Interviewer: The target is a glycosyltransferase family 32 protein from Xanthomonas, with this sequence: NAELMRRAFPEFAQRYEQIRFGVMKADIARCAYMHAHGGFYFDTDYKLLRPLDAQVLSQHCVLPVEEGAPGQEDFKIGNAVFGSEPGHPFWRAFIEHIFTAHAPETLQDHREIPMISGPRGLTRFYNAHGRQFAVILLPPRDAFHPDCTWYGFGHW

The starting minibinder is: FPAIEFMYQDSSNFPDPDGDGPTIEVMIAISKEEAARMVSEDWAIVWDNALAMKRELKALLRRGEASPAAMEATRARYLAEAQRQLAEARRRR

The two are predicted to dock like this:
């Protein structure tokens, strides 16, 4: 992950390596991978039970909605699964936001991670800036149901 | 770029008092081209190898044997095994 950051985000690589919490490093690294290579990213906590359909495969940048809908109080985008073409500008903008609006390398309280690089931070960034990036939200379907998921999405 | 990639990040300094031992994030990336051609057996092969990798990385951490070289060798071994199993399954079909 450090090598990926050195190649794709040399301006943040040293600060990335100084981040105390591995969960935050993982949150950033998955976004950096999407920027550098595109494709689909998955946590191992999620299991894909069926092939991805053509509508998802054709999209330039897709993010999963875990709860609610845009504009609602409970709206939440997850960061355990997403997809992208290489170089989609959303990823660079989000990574730059993390490092410029926060000081992730100085973070001492792990409870702030979701609000900075995790799902809440991603959701807040999307609400403020995301519509300019041509991002497609996947609706909340059986993603968190223990026995049935649209893409095998599930979070413990 | 690679069709399938396994990444990992030691996350043991994230507090989890439930006694699961060391924690590690294992991350799977799959190119759009590869995802388009994968069937259910292929997804199972990839996930099974990623989970086995996660178990071995956690074991290395528990034993104090998780050098950067040991972690990378484990990642590379499980990725290669996933690729071998995919090729074999595809020839069989």
């Amino acid at each position: 992950n450090a090598e990926l950051m050195r190649r794709a985000f040399p301006e943040f690589a040293q600060r990335y390596e100084q981040i105390r919490f591995g969960v935050m490093k993982a949150d950033i690294a998955r976004c950096a991978y999407m920027h550098a290579h595109g494709g689909f990213y998955f946590d191992t906590d999620y299991k894909l039970l069926r092939p991805l359909d053509a509508q998802v495969l054709s999209q330039h940048c897709v993010l999963p909605v875990e709860e609610g809908a845009p504009g609602q109080e409970d709206f939440k985008i997850g960061n355990a699964v997403f997809g992208s073409e290489p170089g989609h500008p959303f990823w660079r903008a989000f990574i730059e936001h993390i490092f410029t609006a926060h000081a992730p390398e100085t973070l001492q309280d792990h409870r702030e991670i979701p609000m900075i690089s995790g799902p809440r931070g991603l959701t807040r960034f999307y609400n403020a800036h995301g519509r300019q990036f041509a991002v497609i939200l996947l609706p909340p379907r059986d993603a968190f149901h223990p026995d049935c998921t649209w893409y095998g999405f599930g979070h413990w | 770029f690679p069709a399938i990639e396994f990444m990992y990040q030691d996350s043991s300094n994230f507090p989890d008092p439930d006694g699961d031992g060391p924690t590690i994030e294992v991350m799977i990336a799959i190119s759009k081209e590869e995802a388009a051609r994968m069937v259910s057996e292929d997804w199972a092969i990839v996930w099974d190898n990623a989970l086995a990798m996660k178990r071995e990385l956690k074991a290395l951490l528990r034993r104090g044997e998780a050098s950067p070289a040991a972690m990378e060798a484990t990642r590379a071994r499980y990725l290669a095994e996933a690729q071998r199993q995919l090729a074999e399954a595809r020839r069989r079909r």

Designer: Every structure and outcome we discuss is computed, and none comes from a measurement.

Interviewer: Is the T23R mutant going to bind the target worse than the starting design, our reference?

Designer: No, about equally, by prediction. The binder's Thr23 sits in a loop and has no lasting contact with the target. The longer arginine reaches the target's Val23, but that added touch brings no evident benefit, so the reference stays.

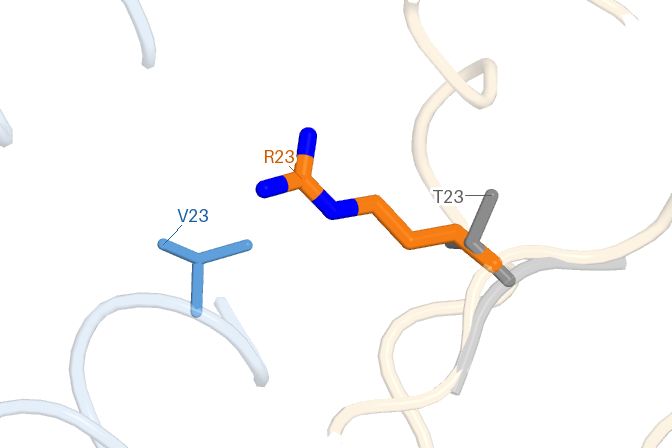
T23R beside the target's Val23, with the old side chain in gray, the new one in orange and the target in blue. In every panel, a dashed line is a polar contact in that particular model; the text goes by what most predictions agree on, which may be fewer bonds.

Interviewer: Does N13D compromise binding relative to the reference?

Designer: No, it is predicted to match it. In a binder loop, Asn13 hydrogen-bonds to the backbone of the target's Arg20 and Gly22 and rests against its Phe21. Aspartate keeps the Gly22 and Phe21 contacts but loses the bond to Arg20, possibly because its side chain cannot donate a hydrogen bond. The loss seems tolerable, though the edit isn't kept.

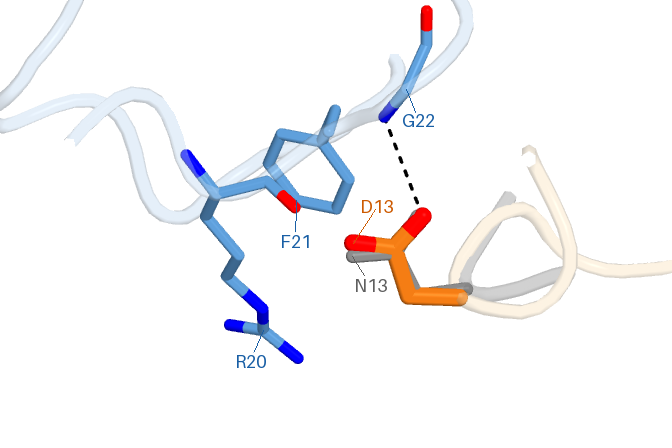
N13D with the target's Arg20, Phe21 and Gly22.

Interviewer: Rate S12D/M27G as positive, negative or null for affinity.

Designer: Null, most likely, on the predictions. Binder loop position 12 goes from no regular contact to grazing the target's Arg20, Phe21 and Gly22. Met27, in the binder's second strand, lies against the target's Ala26 and Tyr41, and glycine gives up nearly all that packing. Meanwhile the binder's Met7 picks up the target's Ala29 and Tyr41, which may compensate. Neither edit carries forward.

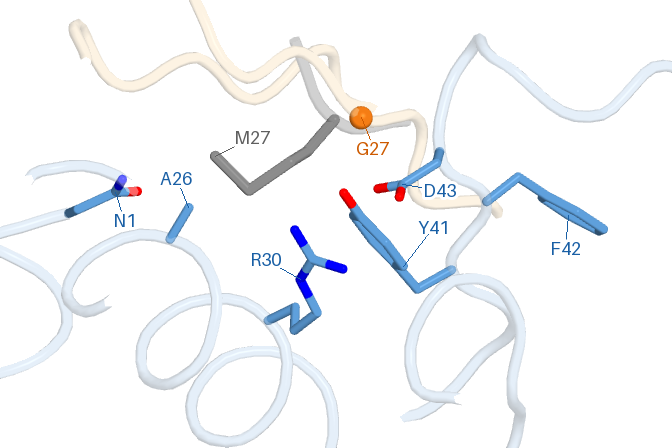
M27G with target residues including Ala26, Tyr41, Phe42 and Asp43.

Interviewer: Is the F14H mutant a poorer binder than the reference?

Designer: No, it is modelled as an equivalent one. The binder's Phe14, a loop residue, leans on the target's Val23 and His110, and histidine does the same. A smaller, more polar ring apparently serves as well, and the reference is unchanged.

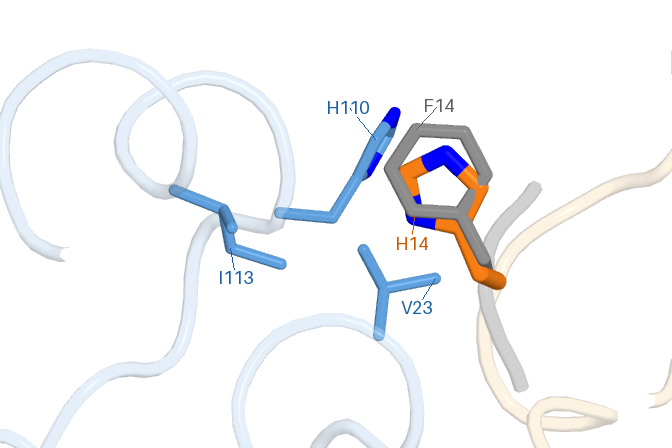
F14H with the target's Val23, His110 and Ile113.

Interviewer: Pick the word for the S11H/S31L mutant's binding: stronger or weaker?

Designer: Neither; it is computed to be about equal. Both edits are in binder loops. His11 meets the target's Gly22 and Val23, as serine does. Ser31 only skims the target's Gly39, whereas leucine settles against the target's His37. Among other shifts, the binder's Glu25 gains a salt bridge to the target's Arg30, while packing on the target's Ala26 thins and a hydrogen bond to its Asn1 disappears. Gains and losses may cancel, and the pair is left behind.

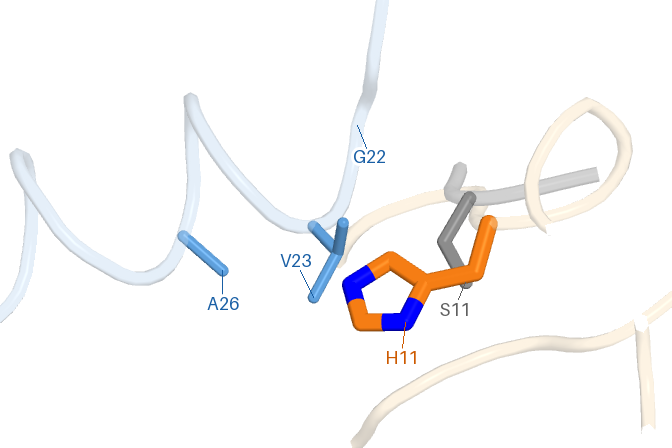
S11H with the target's Gly22, Val23 and Ala26.

Interviewer: Is the F14T mutant going to bind worse?

Designer: No, it is expected to bind about equally. Threonine preserves phenylalanine's contacts with the target's Val23 and His110, which suggests that this binder position doesn't need a ring at all. With no gain, Phe14 stays in the reference.

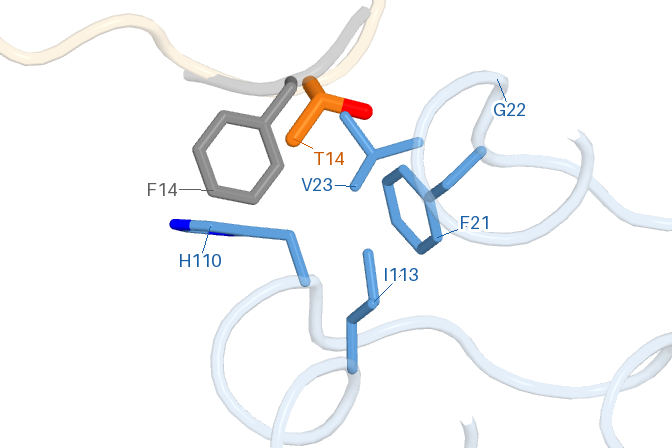
F14T with target residues including Phe21, Val23 and His110.

Interviewer: Does V26F compromise binding?

Designer: Yes, it is predicted to. Val26, in the binder's second strand, sits against the target's Thr44. Phenylalanine keeps that contact, and a backbone hydrogen bond to Thr44 even appears, so the contacts don't explain the drop. One possibility is that compact, beta-branched valine suits this strand better than a bulky ring. Valine is retained.

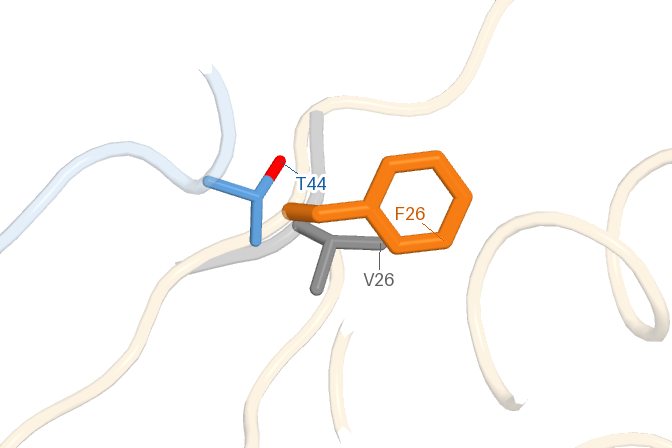
V26F with the target's Thr44.

Interviewer: Would you rate F1L/I30L positive, negative or null for affinity?

Designer: Most likely null, as modelled. At the binder's first position, leucine touches the target's His37 just as phenylalanine does. In the second strand, Leu30 preserves isoleucine's backbone hydrogen bond with the target's Phe40 and its packing against the target's Phe42. Both swaps keep the hydrophobic character. The binder's Lys32 also gains a salt bridge to the target's Glu85, to no visible advantage, and the reference stands.

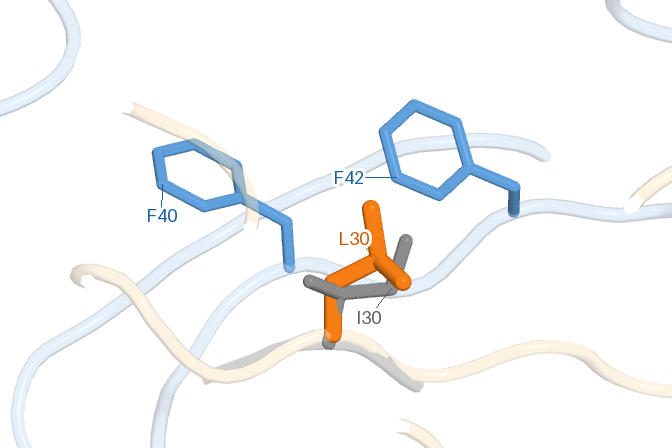
I30L with the target's Phe40 and Phe42.

Interviewer: Is the E25Q mutant a poorer binder than the reference?

Designer: No, an equivalent one in the predictions. Removing the charge at this second-strand position moves its contact from the target's Ala26 to the target's Val23. The binder's Ser11 and Val26 gain hydrogen bonds to the target backbone, while its Met27 loses touch with Ala26. The negative charge looks dispensable, but the edit isn't adopted.

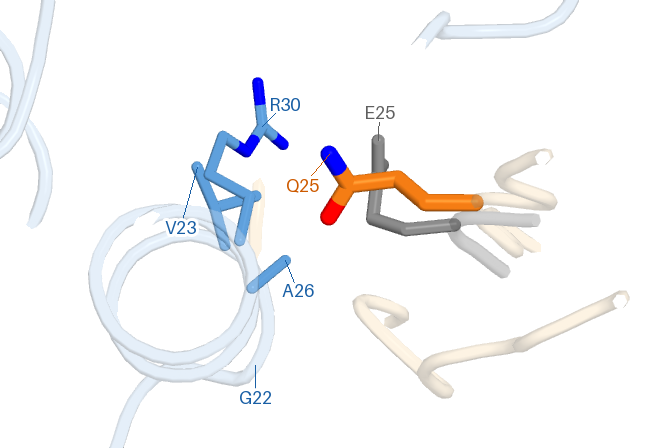
E25Q with the target's Gly22, Val23, Ala26 and Arg30.

Interviewer: Which word fits the A29F mutant's binding, stronger or weaker?

Designer: Stronger, by prediction. Ala29, in the binder's second strand, offers only a methyl group to the target's Tyr33. Phenylalanine keeps that partner and also reaches Arg30 and Met34 on the same target helix, plus Tyr41 on a target strand. The ring probably fills space between helix and strand, burying nonpolar surface that alanine cannot cover. Next door, the binder's Ile28 gains packing against the target's Phe42. This mutant becomes the reference.

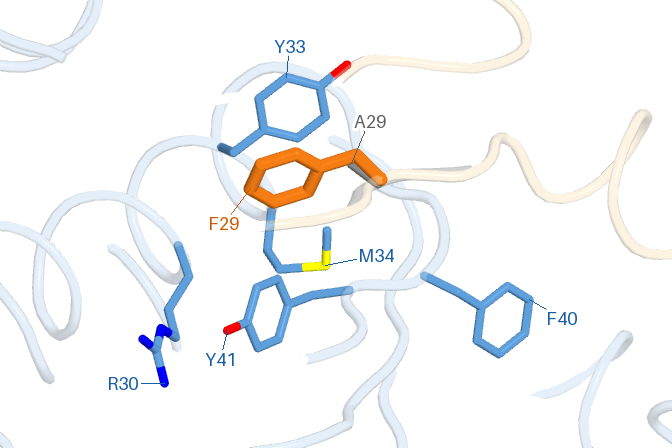
A29F with target residues including Arg30, Tyr33, Met34 and Tyr41.

Interviewer: With A29F in place, is the T23R/W43L mutant going to bind worse?

Designer: No, it is predicted to bind better. Trp43, in the binder's second helix, contacts the target's Phe42, Leu48 and Leu52. Leucine keeps Leu48 and trades the others for Arg50 and Pro51 in the target's loop. The binder's Ser40 gains a hydrogen bond to the backbone of the target's Leu49, and the binder's Trp47 now meets Leu48 too. Perhaps the smaller side chain lets the helix settle along that loop. The binder's Arg23 again touches the target's Val23.

T23R alone makes no difference on the starting design, which points toward W43L. But W43L never appears alone, so the credit belongs to the pair, and both join the reference.

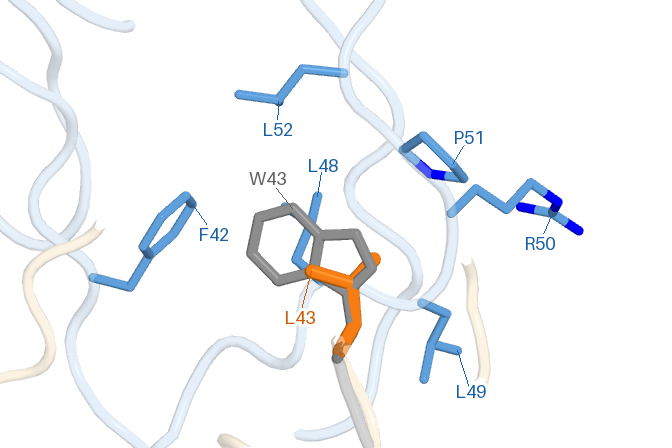
W43L with the target's Phe42, Leu48, Leu49, Arg50, Pro51 and Leu52.

Interviewer: Does D10P compromise binding relative to that reference?

Designer: No, the computed binding matches it. Asp10, in the binder's first strand, only brushes the target's Gly22, and so does proline. Proline restricts the backbone and often disrupts strands, yet it seems tolerated here, even though the binder's Asn13 loses its bond to the target's Arg20 and the binder's Glu25 comes near the target's like-charged Asp43. The edit is not kept.

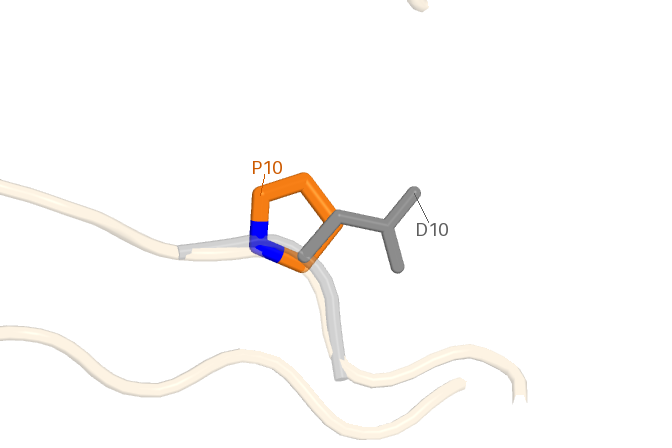
D10P, with no target residue near enough to be drawn.

Interviewer: Rate E25D for affinity: positive, negative or null?

Designer: The prediction is most likely null. The binder's Glu25 now touches the target's Val23 and Ala26, and the shorter aspartate keeps only Ala26. A new hydrogen bond from the binder's Ser11 to the backbone of the target's Val23 may offset that. Glutamate stays.

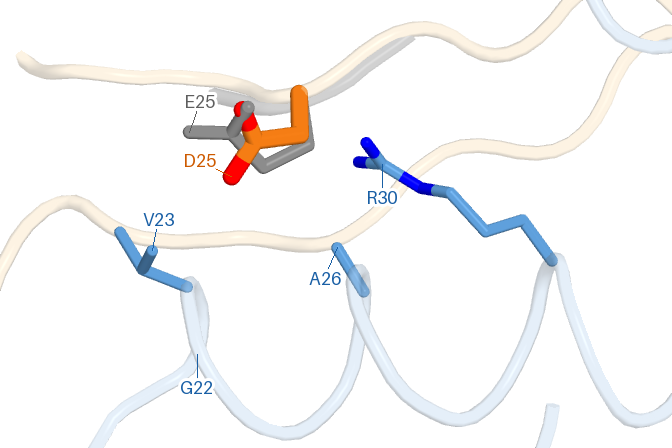
E25D with the target's Gly22, Val23, Ala26 and Arg30.

Interviewer: Is the F14V mutant a poorer binder than the reference?

Designer: No, it is modelled as a better one. In this reference, the binder's Phe14 lies against the target's Val23, His110 and Ile113. Valine keeps Val23 and His110 and exchanges Ile113 for the target's Phe21. A compact, nonpolar side chain may fit this patch best, since histidine and the similarly shaped but polar threonine bring no gain. Those mutants come from the starting design, though, so the comparison is imperfect. F14V is carried forward.

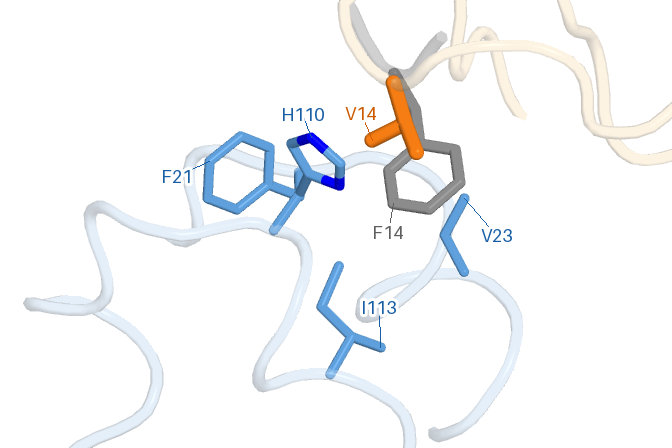
F14V with the target's Phe21, Val23, His110 and Ile113.

Interviewer: Stronger or weaker binding for E25D/V26F?

Designer: Weaker, the predictions say. As before, the binder's Asp25 keeps the target's Ala26 and lets go of its Val23, whose backbone gains a bond from the binder's Ser11. Phe26 rests on the target's Thr44, as valine does. On earlier references E25D alone is neutral and V26F alone is harmful, so phenylalanine is the likelier cause, although the contacts again don't show why. Neither edit is kept.

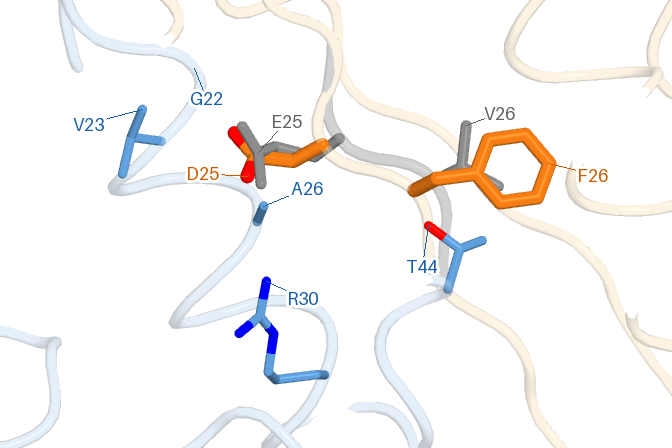
E25D/V26F with target residues including Val23, Ala26 and Thr44.

Interviewer: Is the F1G/N13D mutant going to bind worse?

Designer: No, about equally, as computed. Glycine at the binder's tip all but abandons the target's His37. The binder's Asp13 stays against the target's Phe21 and hydrogen-bonds to the target backbone at Gly22 instead of Arg20, while the binder's Glu25 slips off the target's Val23. These contacts seem to have some slack, and the reference holds.

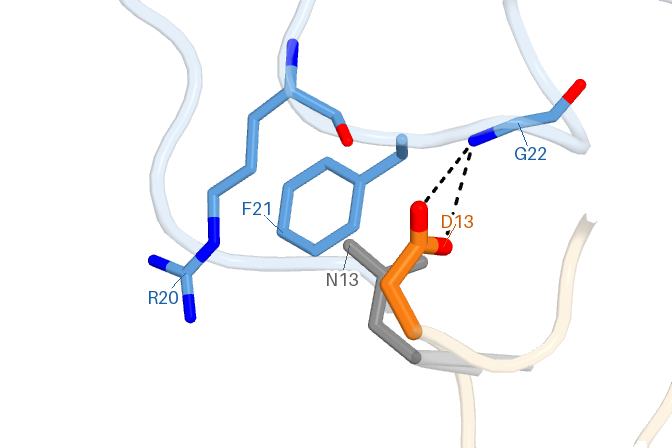
N13D shown with Arg20, Phe21 and Gly22 of the target.

Interviewer: Which design comes out best overall?

Designer: The one carrying F14V/T23R/A29F/W43L. It is predicted to bind far better than the start, and its interface is modelled with confidence. Its sequence is: FPAIEFMYQDSSNVPDPDGDGPRIEVMIFISKEEAARMVSEDLAIVWDNALAMKRELKALLRRGEASPAAMEATRARYLAEAQRQLAEARRRR

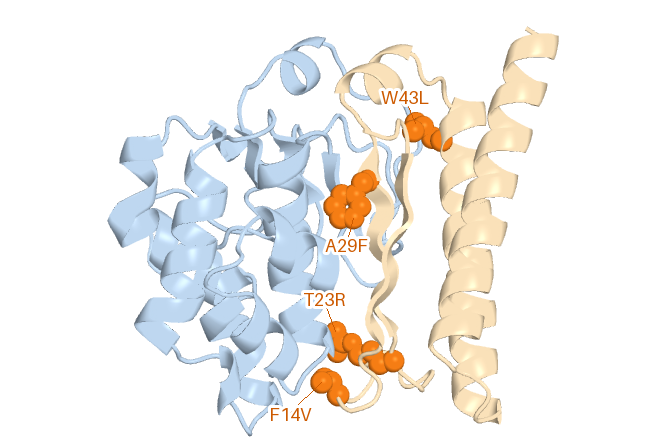
The whole final complex, with the target in pale blue, the binder in pale orange and the side chains of F14V/T23R/A29F/W43L as orange spheres.

Interviewer: What does this target want from a binder?

Designer: The predictions favor a paired strand with well-fitted hydrophobic side chains around it. The binder's Ile28 and Ile30 make backbone hydrogen bonds with the target's Phe42 and Phe40, and leucine also serves at 30. Between them, position 29 does better with a large aromatic that reaches the target's Arg30, Tyr33, Met34 and Tyr41.

On the flanks, they favor smaller nonpolar residues. Valine suits binder position 14, against the target's Phe21, Val23 and His110. Leucine at binder position 43, introduced together with Arg23, lies along the target's Leu48, Arg50 and Pro51, with the binder's Trp47 and Ser40 holding the same loop.

The thing to avoid is phenylalanine at binder position 26, where valine is preferred beside the target's Thr44. The edits at binder positions 1, 10 to 13, 25, 27 and 31 leave predicted binding about the same, some of them only tried in pairs. An extra hydrogen bond or salt bridge is no guarantee of improvement here, and the predicted gains seem to come from matching each nonpolar side chain to the space the target offers.